# Side-chain recognition between a minibinder and a Nitrospiraceae dioxygenase

The target was an Fe2OG dioxygenase domain-containing protein from Nitrospiraceae. Its binding site combined an exposed helical face with neighbouring loops, offering both nonpolar surface and charged side chains.

Target sequence: MSDATGVALSTTQLSELPSFSFHRNPVLVVENFWSTEERRFFREAMNQAQWKSLSSLPNVRDDFPDSGDWAKAEIGPAQGQRFLSRLQLPCIQDYIESFPNITGRHLGFSYYSYRAGDCLLTHDDTDQGHPMAGRQAPLRRIALVTYFHEEWRSDWGGELIIYAKRPGHTSEKPDLIPTHCIEPRPGSLVMFTVPRFHRVCRVDPTAGPHRRLSIAGWFMTEHGEAL

Starting sequence of the 81-residue minibinder: MTFYENLEKIVDETEEKANKEKRSYGVFGFLDKDGKKKISVALLPPDSFDVENEDEDIEYSFDDDSDEEFILEVFLIRPKR

Co-folded model of the target and the binder:
């Protein structure tokens, strides 16, 4: 249960969180991961970012039918440094390190922006990362998304719905059962194991000009090692 | 040498540095305001948002001659145990 005040946890409070692992928390939600001031820092950078919308990315847009026109932008080094420094918190590192053979060499994080009409249809993130010269392509194992918008109301949509597969189900009916409905609460962080079916619900027209703003990406293994 | 070949070299060098020093680094591939490809290497401070340690940051710049699609990259390089 989250605190509705929106007060960010202090560095001391974050460092006192219990140790997490993918075995205990295949889906991890941490509320109040960023303070209001920290969220403003990232939002100001996002306001200056060079956004590329889905419609401007022809190699990508055909893979995302009916998804509106969400946008992606690069993280600058100052913001990247602050983002990565926060991920060094023991509770976060314990979660990441609970996966065998996670590598720091292949992180794929970007800014993302969704507006009214934008969504991400159901998928499980099993795609490979970009291979570096002389190496096999890394595989996605942990997804991370964390939110920086100032306000988000429940009627605005944009929820992250996570699913489990129904055991043994092979019919043409959907074989997915929703297990989590996670609002993109400002300042919260979500991590979950890959593969795991999920979607971003369409941002409702009632959101008007508000943007769902996040950093999202993956931690990977160097090889296609099974969990 | 392509941007990604340079990035791989810098990541390898940074990993050696991190292991020798027992300190963590971030490696950031990005485009500057003029669209020029750059790589930044920055020491990552302890788990405090309030700690600043920018005096060892290094930035590399590259001509944008590659036909390859630019893919944004962020790396966390931690020393091995």
């Amino acid at each position: 249960m989250s605190d509705a005040t929106g007060v960010a946890l202090s560095t001391t409070q974050l460092s006192e969180l219990p140790s997490f692992s993918f075995h205990r928390n295949p889906v991890l939600v941490v509320e109040n991961f960023w303070s209001t001031e920290e969220r403003r820092f990232f939002r100001e950078a996002m306001n200056q970012a060079q956004w590329k919308s889905l419609s401007s990315l022809p190699n990508v847009r055909d893979d995302f039918p009916d998804s509106g026109d969400w946008a992606k932008a690069e993280i600058g080094p100052a913001q990247g440094q602050r983002f990565l420094s926060r991920l060094q918190l023991p509770c976060i590192q314990d979660y990441i390190e609970s996966f065998p053979n996670i590598t720091g060499r292949h992180l794929g994080f970007s800014y993302y922006s969704y507006r009214a009409g934008d969504c991400l249809l159901t998928h499980d993130d099993t795609d490979q990362g970009h291979p570096m010269a002389g190496r096999q392509a890394p595989l996605r194992r942990i997804a991370l998304v964390t939110y920086f918008h100032e306000e988000w109301r429940s009627d605005w949509g944009g929820e992250l719905i996570i699913y489990a597969k129904r055991p043994g189900h092979t019919s043409e009916k959907p074989d997915l059962i929703p297990t989590h409905c996670i609002e993109p609460r400002p300042g919260s962080l979500v991590m979950f194991t890959v593969p795991r079916f999920h979607r971003v619900c369409r941002v409702d027209p009632t959101a008007g000009p508000h943007r769902r703003l996040s950093i999202a990406g993956w931690f990977m293994t160097e090889h296609g090692e099974a969990l | 040498m392509t941007f990604y070949e340079n990035l791989e070299k810098i990541v390898d060098e940074t990993e050696e540095k991190a292991n020798k020093e027992k300190r963590s680094y971030g490696v950031f591939g990005f485009l500057d305001k003029d669209g020029k490809k750059k790589i930044s290497v920055a020491l990552l401070p302890p788990d405090s948002f309030d700690v600043e340690n920018e005096d060892e940051d290094i930035e590399y710049s590259f001509d944008d001659d590659s036909d390859e699609e630019f893919i944004l990259e962020v790396f966390l390089i931690r020393p091995k145990r």

All structures and binding effects described here were predicted by computation, not measured in a laboratory.

In the starting complex, binder F28 and L44 lay against the target helix bearing P77, Q81 and L84, while binder F49 sat among target W34, F42 and their neighbours. The binder's fourth strand made backbone hydrogen bonds with target G104 and L107, and acidic residues on its first helix paired with target R105 and R135. Each variant was made from, and compared with, the best design so far, called the template.

## The central sheet and its flanking loops

When F28->Y was introduced into the template, predicted binding declined. In the binder's first strand, F28 had rested on target P77, G80, Q81 and L84. The variant could not be placed reliably on the target, but the added hydroxyl may have lacked room or a hydrogen-bonding partner.

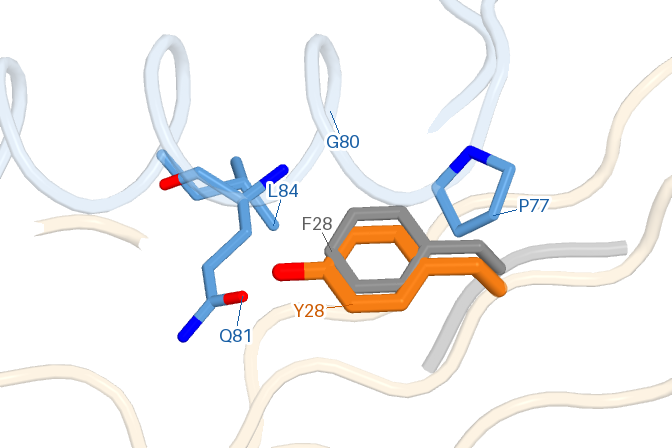
Binder F28->Y beside target P77, G80, Q81 and L84, with the old side chain in gray, the new one in orange and target residues in blue. Only one of the repeated predictions is pictured each time, with dashes for its possible hydrogen bonds; the description keeps to bonds found in a majority of the models.

Bearing F30->S and L44->Y, the binder was predicted to bind far less strongly. Its first-strand F30 had covered target P77, and its loop residue L44 had met target Q81 and L84. No dependable complex emerged. Either the loss of one ring or crowding by the other could have been responsible.

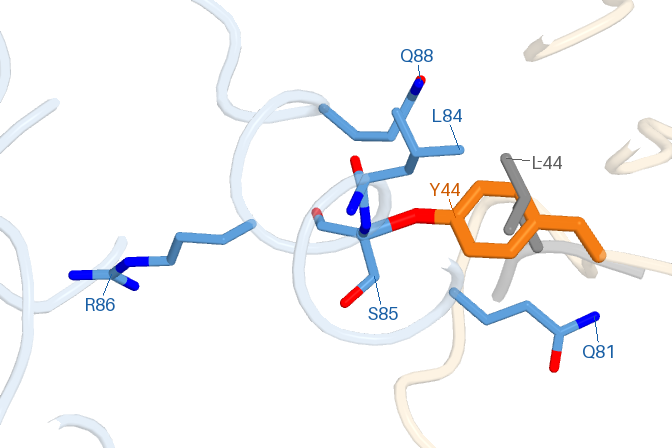
Binder L44->Y with target Q81, L84, S85, R86 and Q88.

For the F28->L variant, computed affinity declined, and its position on the target was uncertain. Leucine preserved nonpolar character but gave up the flat ring that had spanned target P77 to L84. Taken with the tyrosine result, this suggested a preference for phenylalanine's particular shape.

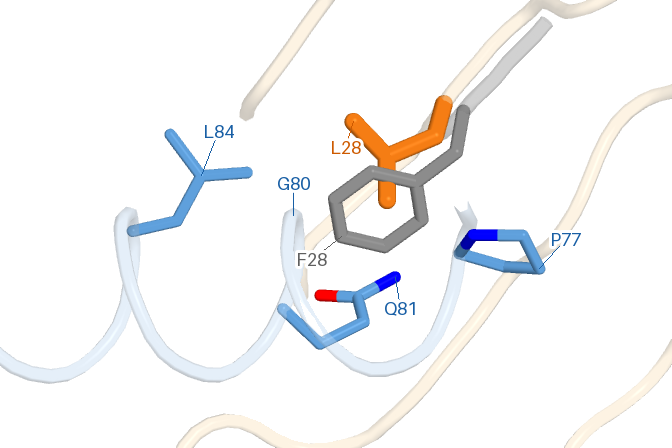
Binder F28->L with target P77, G80, Q81 and L84.

Predicted binding by the E69->M variant trailed that of the template. Binder E69, in a loop, had made no lasting contact with the target, and the variant yielded no trustworthy arrangement. The contacts did not explain the loss.

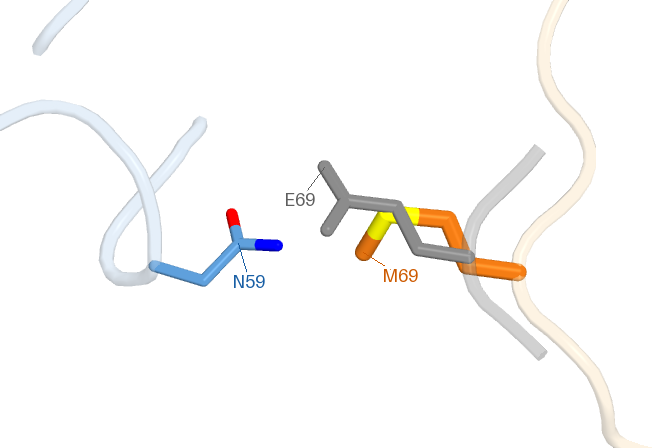
Binder E69->M with target N59.

When S48->Y and I77->Y were introduced together, modelled binding fell sharply. Binder S48, in a loop, had lacked a consistent partner, and I77, in the fourth strand, had only grazed target G104. The bulky rings may have been hard to accommodate, but without a reliable structure neither could be singled out.

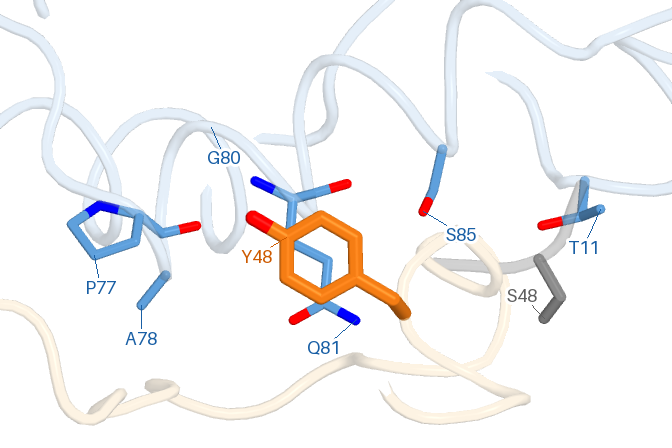
Binder S48->Y, overlaid on the template's pose, with target T11, P77, A78, G80, Q81 and S85.

## The fourth strand and the loop beside the target helix

Bearing V74->M, the binder was predicted to bind far more strongly. In the fourth strand, valine had touched target L84 and shared a backbone hydrogen bond with L107. Methionine packed against target I75, L84 and L107, so its longer, flexible side chain probably reached surface that valine could not. Elsewhere, binder R81 gained a salt bridge with target E97, and binder E8 left target M132. This variant became the template.

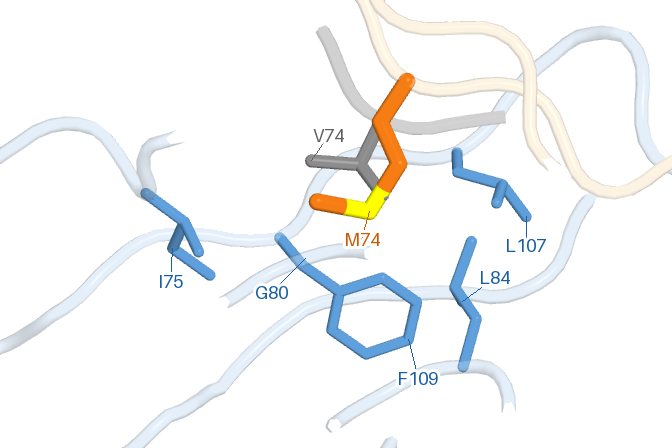
Binder V74->M with target I75, G80, L84, L107 and F109.

For the variant combining P45->G and L72->Y, both in binder loops, computed affinity improved. Proline had only brushed target S85 and Q88, whereas glycine made a backbone hydrogen bond to S85. Tyrosine retained leucine's contact with target E74, lay against I75 and hydrogen-bonded to the I75 backbone. Binder S48 also engaged target E38 and R82, although binder F49 lost target W34 and F42. Both swaps were carried forward, their separate contributions unresolved.

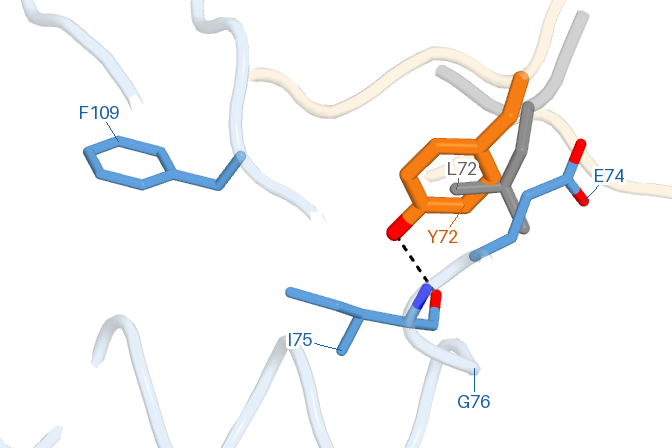
Binder L72->Y with target E74, I75, G76 and F109.

Predicted binding by the L44->Q variant fell far behind that of the template. Leucine had nestled against target Q81, L84 and Q88. Glutamine kept Q81 and hydrogen-bonded to the S85 backbone, but the other packing disappeared, as did binder S48's contacts. The new polar bond apparently could not repay the loss of nonpolar fit.

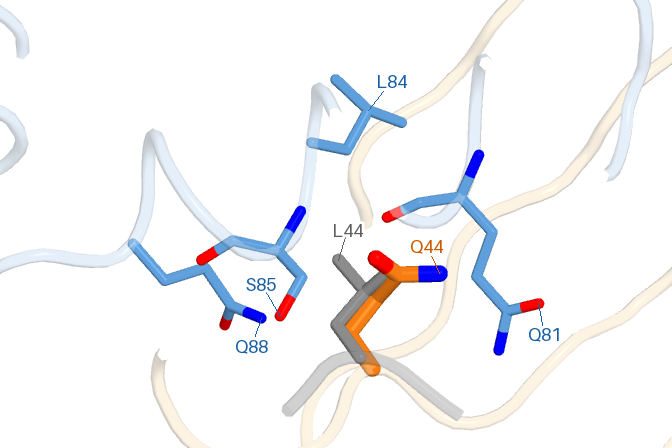
Binder L44->Q with target Q81, L84, S85 and Q88.

When M74->A was introduced, modelled binding declined. In the template, methionine had reached target I75, L84, L107 and F109. Alanine retained L107 and F109, with a backbone hydrogen bond to L107, but was presumably too short for the rest. Binder Y72 also lost its hold on target I75.

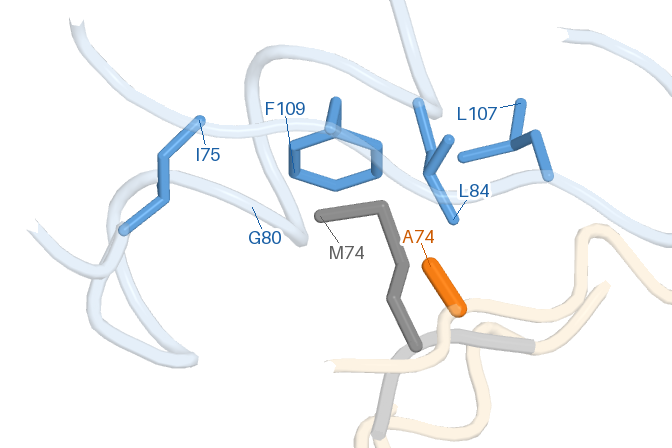
Binder M74->A with target I75, G80, L84, L107 and F109.

Bearing E15->D and L44->H, the binder was expected to bind much less strongly. In its first helix, the shorter aspartate lost glutamate's salt bridge to target R105. Histidine stayed against target Q81, but backbone hydrogen bonds to S85 and Q88 replaced leucine's packing on L84 and Q88. This echoed the glutamine variant, although either swap could have contributed.

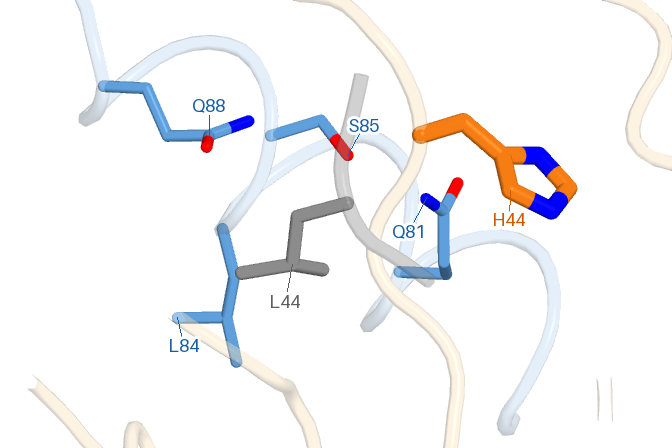
Binder L44->H with target Q81, L84, S85 and Q88.

## The sheet, its edge and the first helix

For the L76->F variant, predicted affinity held steady. This fourth-strand position kept its backbone hydrogen bond with target G104, and the ring added contacts with target L84, L87, Q88, Q93 and L107. Why the extra packing brought no advantage was unclear, and the template retained leucine.

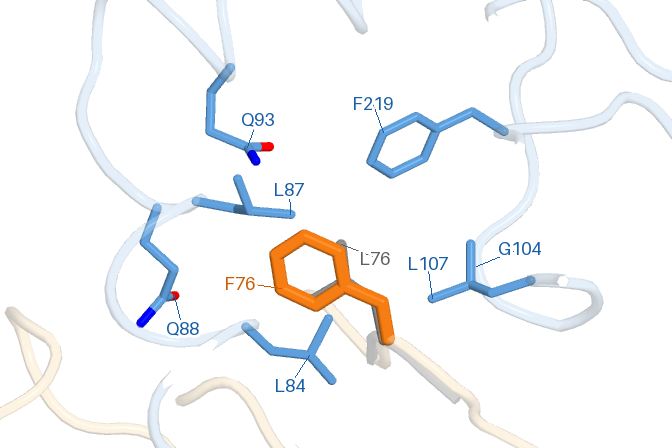
Binder L76->F with target L84, L87, Q88, Q93, G104, L107 and F219.

Modelled binding by the variant carrying S40->F and Y72->P resembled that of the template. In the binder's second strand, phenylalanine turned a glancing contact with target P77 into packing. Proline kept target E74 but gave up tyrosine's interactions with I75. The effects may have cancelled or both been small, and neither swap was kept.

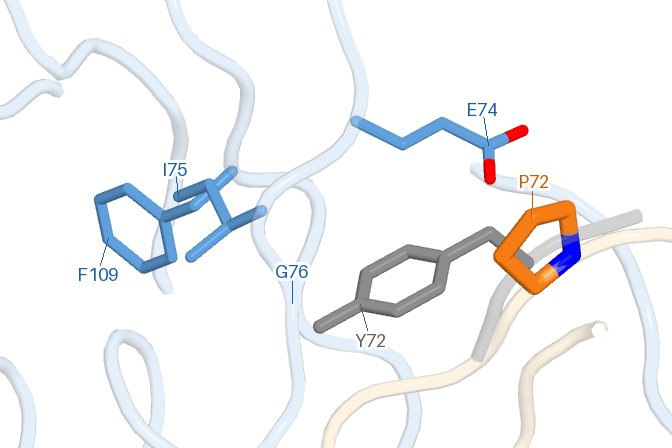
Binder Y72->P with target E74, I75, G76 and F109.

When M74->Q was introduced, computed binding held steady. Glutamine lost target I75 and L84, remained against L107 and F109, and hydrogen-bonded to the F109 backbone. Similar to methionine in length, it may have offset lost packing with a polar bond that alanine's side chain could not offer. Methionine stayed in the template.

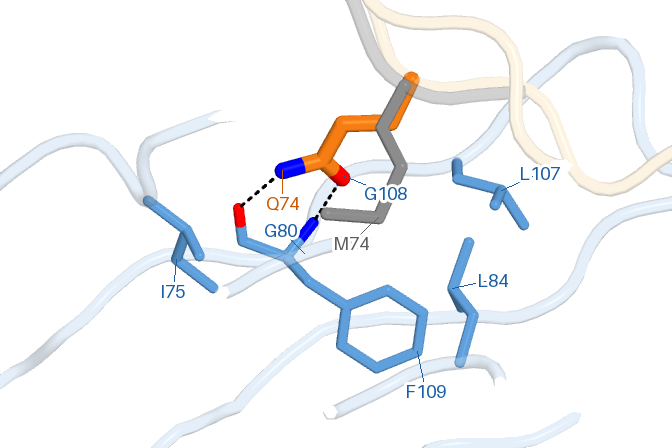
Binder M74->Q with target I75, G80, L84, L107, G108 and F109.

Bearing D12->N, the binder was predicted to bind with about the same strength. This first-helix position exchanged a salt bridge with target R105 for a hydrogen bond to the same residue. Its charge therefore seemed dispensable, perhaps because binder E15 still paired with that arginine. The swap was not retained.

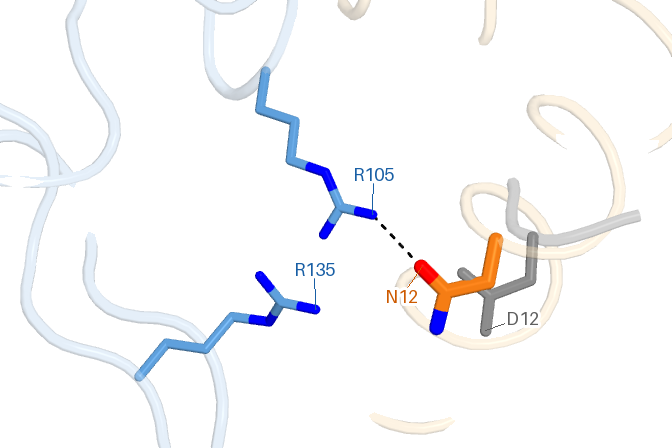
Binder D12->N with target R105 and R135.

For the variant combining F28->T and M74->V, modelled affinity dropped steeply. Threonine merely skimmed target P77, abandoning the helical surface that phenylalanine had covered. Valine made a backbone hydrogen bond with target L107 but none of methionine's packing. Both swaps withdrew contact from target L84, and their shares of the loss could not be separated.

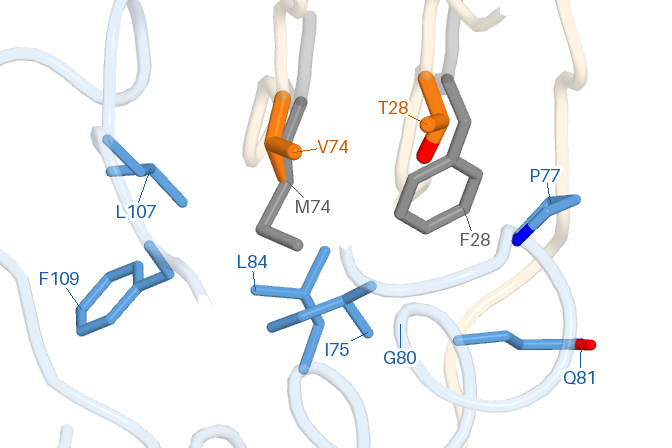
Binder F28->T and M74->V with target I75, P77, G80, Q81, L84, L107 and F109.

Predicted binding by the variant carrying Y72->S and F75->M was close to that of the template, which stayed unchanged. Serine kept target E74 but lost I75, while methionine in the fourth strand leaned on target R105 as phenylalanine had. Neither aromatic ring appeared essential in this combination.

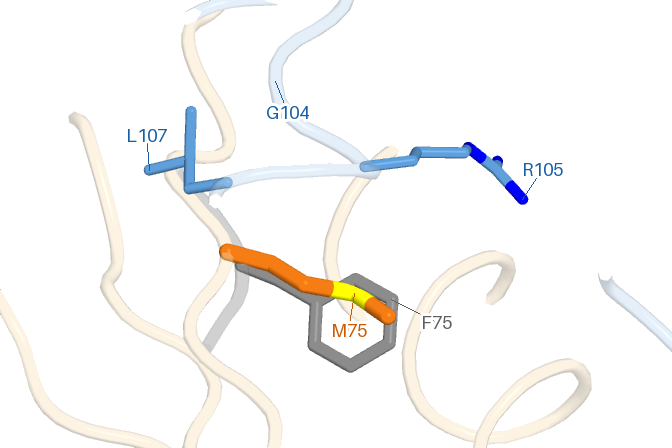
Binder F75->M with target G104, R105 and L107.

When V11->G was introduced into the first helix, computed binding changed little. Valine's packing against target R105 gave way to a backbone hydrogen bond, and binder E8 gained polar contacts with target R105 and H106. These may have compensated for the missing side chain and for binder Y72 parting from target I75. The template kept valine.

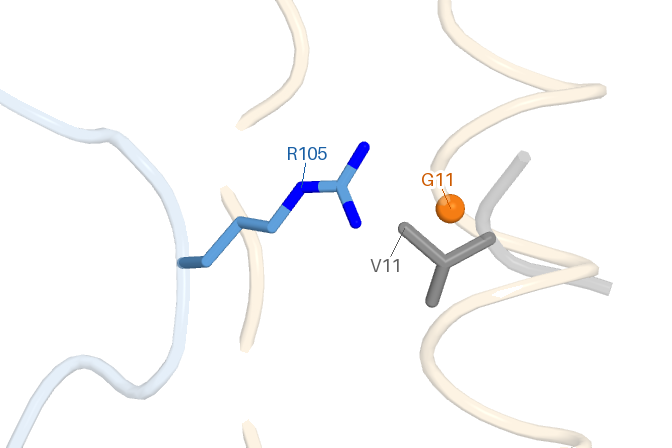
Binder V11->G with target R105.

## The loop facing target S85 and R86

Bearing D47->G, the binder was predicted to bind more strongly. The loop aspartate had formed a salt bridge with target R86, but had also sat near the like charge of target E38. Glycine instead used its backbone to hydrogen-bond with R86 and with the backbone of S85. Relief of repulsion and greater backbone freedom plausibly let the loop settle. Binder F49 regained target W34 and F42, and binder E54 paired with target R82, while binder S48 lost its contacts. The swap was kept.

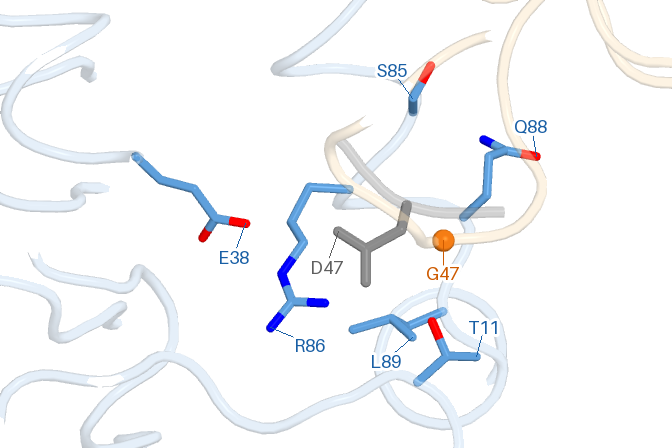
Binder D47->G with target T11, E38, S85, R86, Q88 and L89.

## The interface as a whole

The best design carried P45->G, D47->G, L72->Y and V74->M. Its predicted binding far surpassed that of the starting design, and its interface was modelled with confidence.

Final sequence: MTFYENLEKIVDETEEKANKEKRSYGVFGFLDKDGKKKISVALLGPGSFDVENEDEDIEYSFDDDSDEEFIYEMFLIRPKR

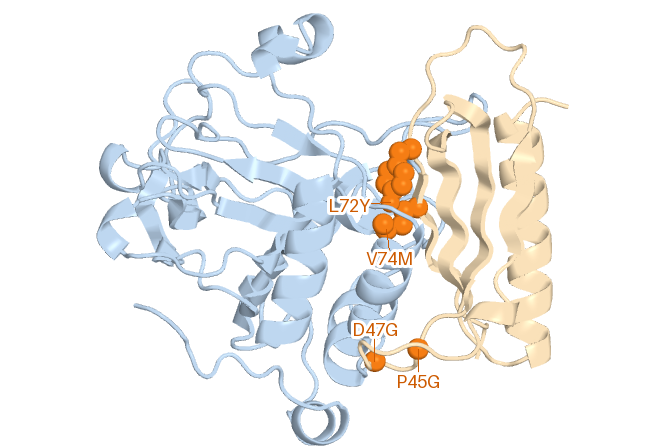
The final complex, with the target in pale blue, the binder in pale orange and side chains that differ from the start as orange spheres.

The predictions favored a closely fitted cluster around target L84, supplied by binder positions 28, 44 and 74. Position 28 preferred phenylalanine to either tyrosine or leucine, and position 44 did best with nonpolar leucine. Position 74 seemed to need reach more than strict hydrophobicity, since methionine and glutamine both served, whereas valine and alanine fell short.

Around this centre, the favored design presented backbone to target S85 and R86 through glycines at binder positions 45 and 47, though only the latter was tested alone. It also retained binder F49 against the target's aromatic residues, a backbone bond from binder L76 to target G104, and binder E15 beside target R105, none of which had its contribution isolated. Binder positions 11, 12 and 76 tolerated the single swaps tried, as did 40, 72 and 75 in paired swaps.

The predictions argued against reshaping binder F28, making position 44 polar, shortening position 74 or leaving an acid at position 47 near target E38. Added bulk gave no assured benefit, even where it made new contacts. The target appeared to ask for well-matched side chains at the centre and a flexible loop able to bring its backbone up to the helix.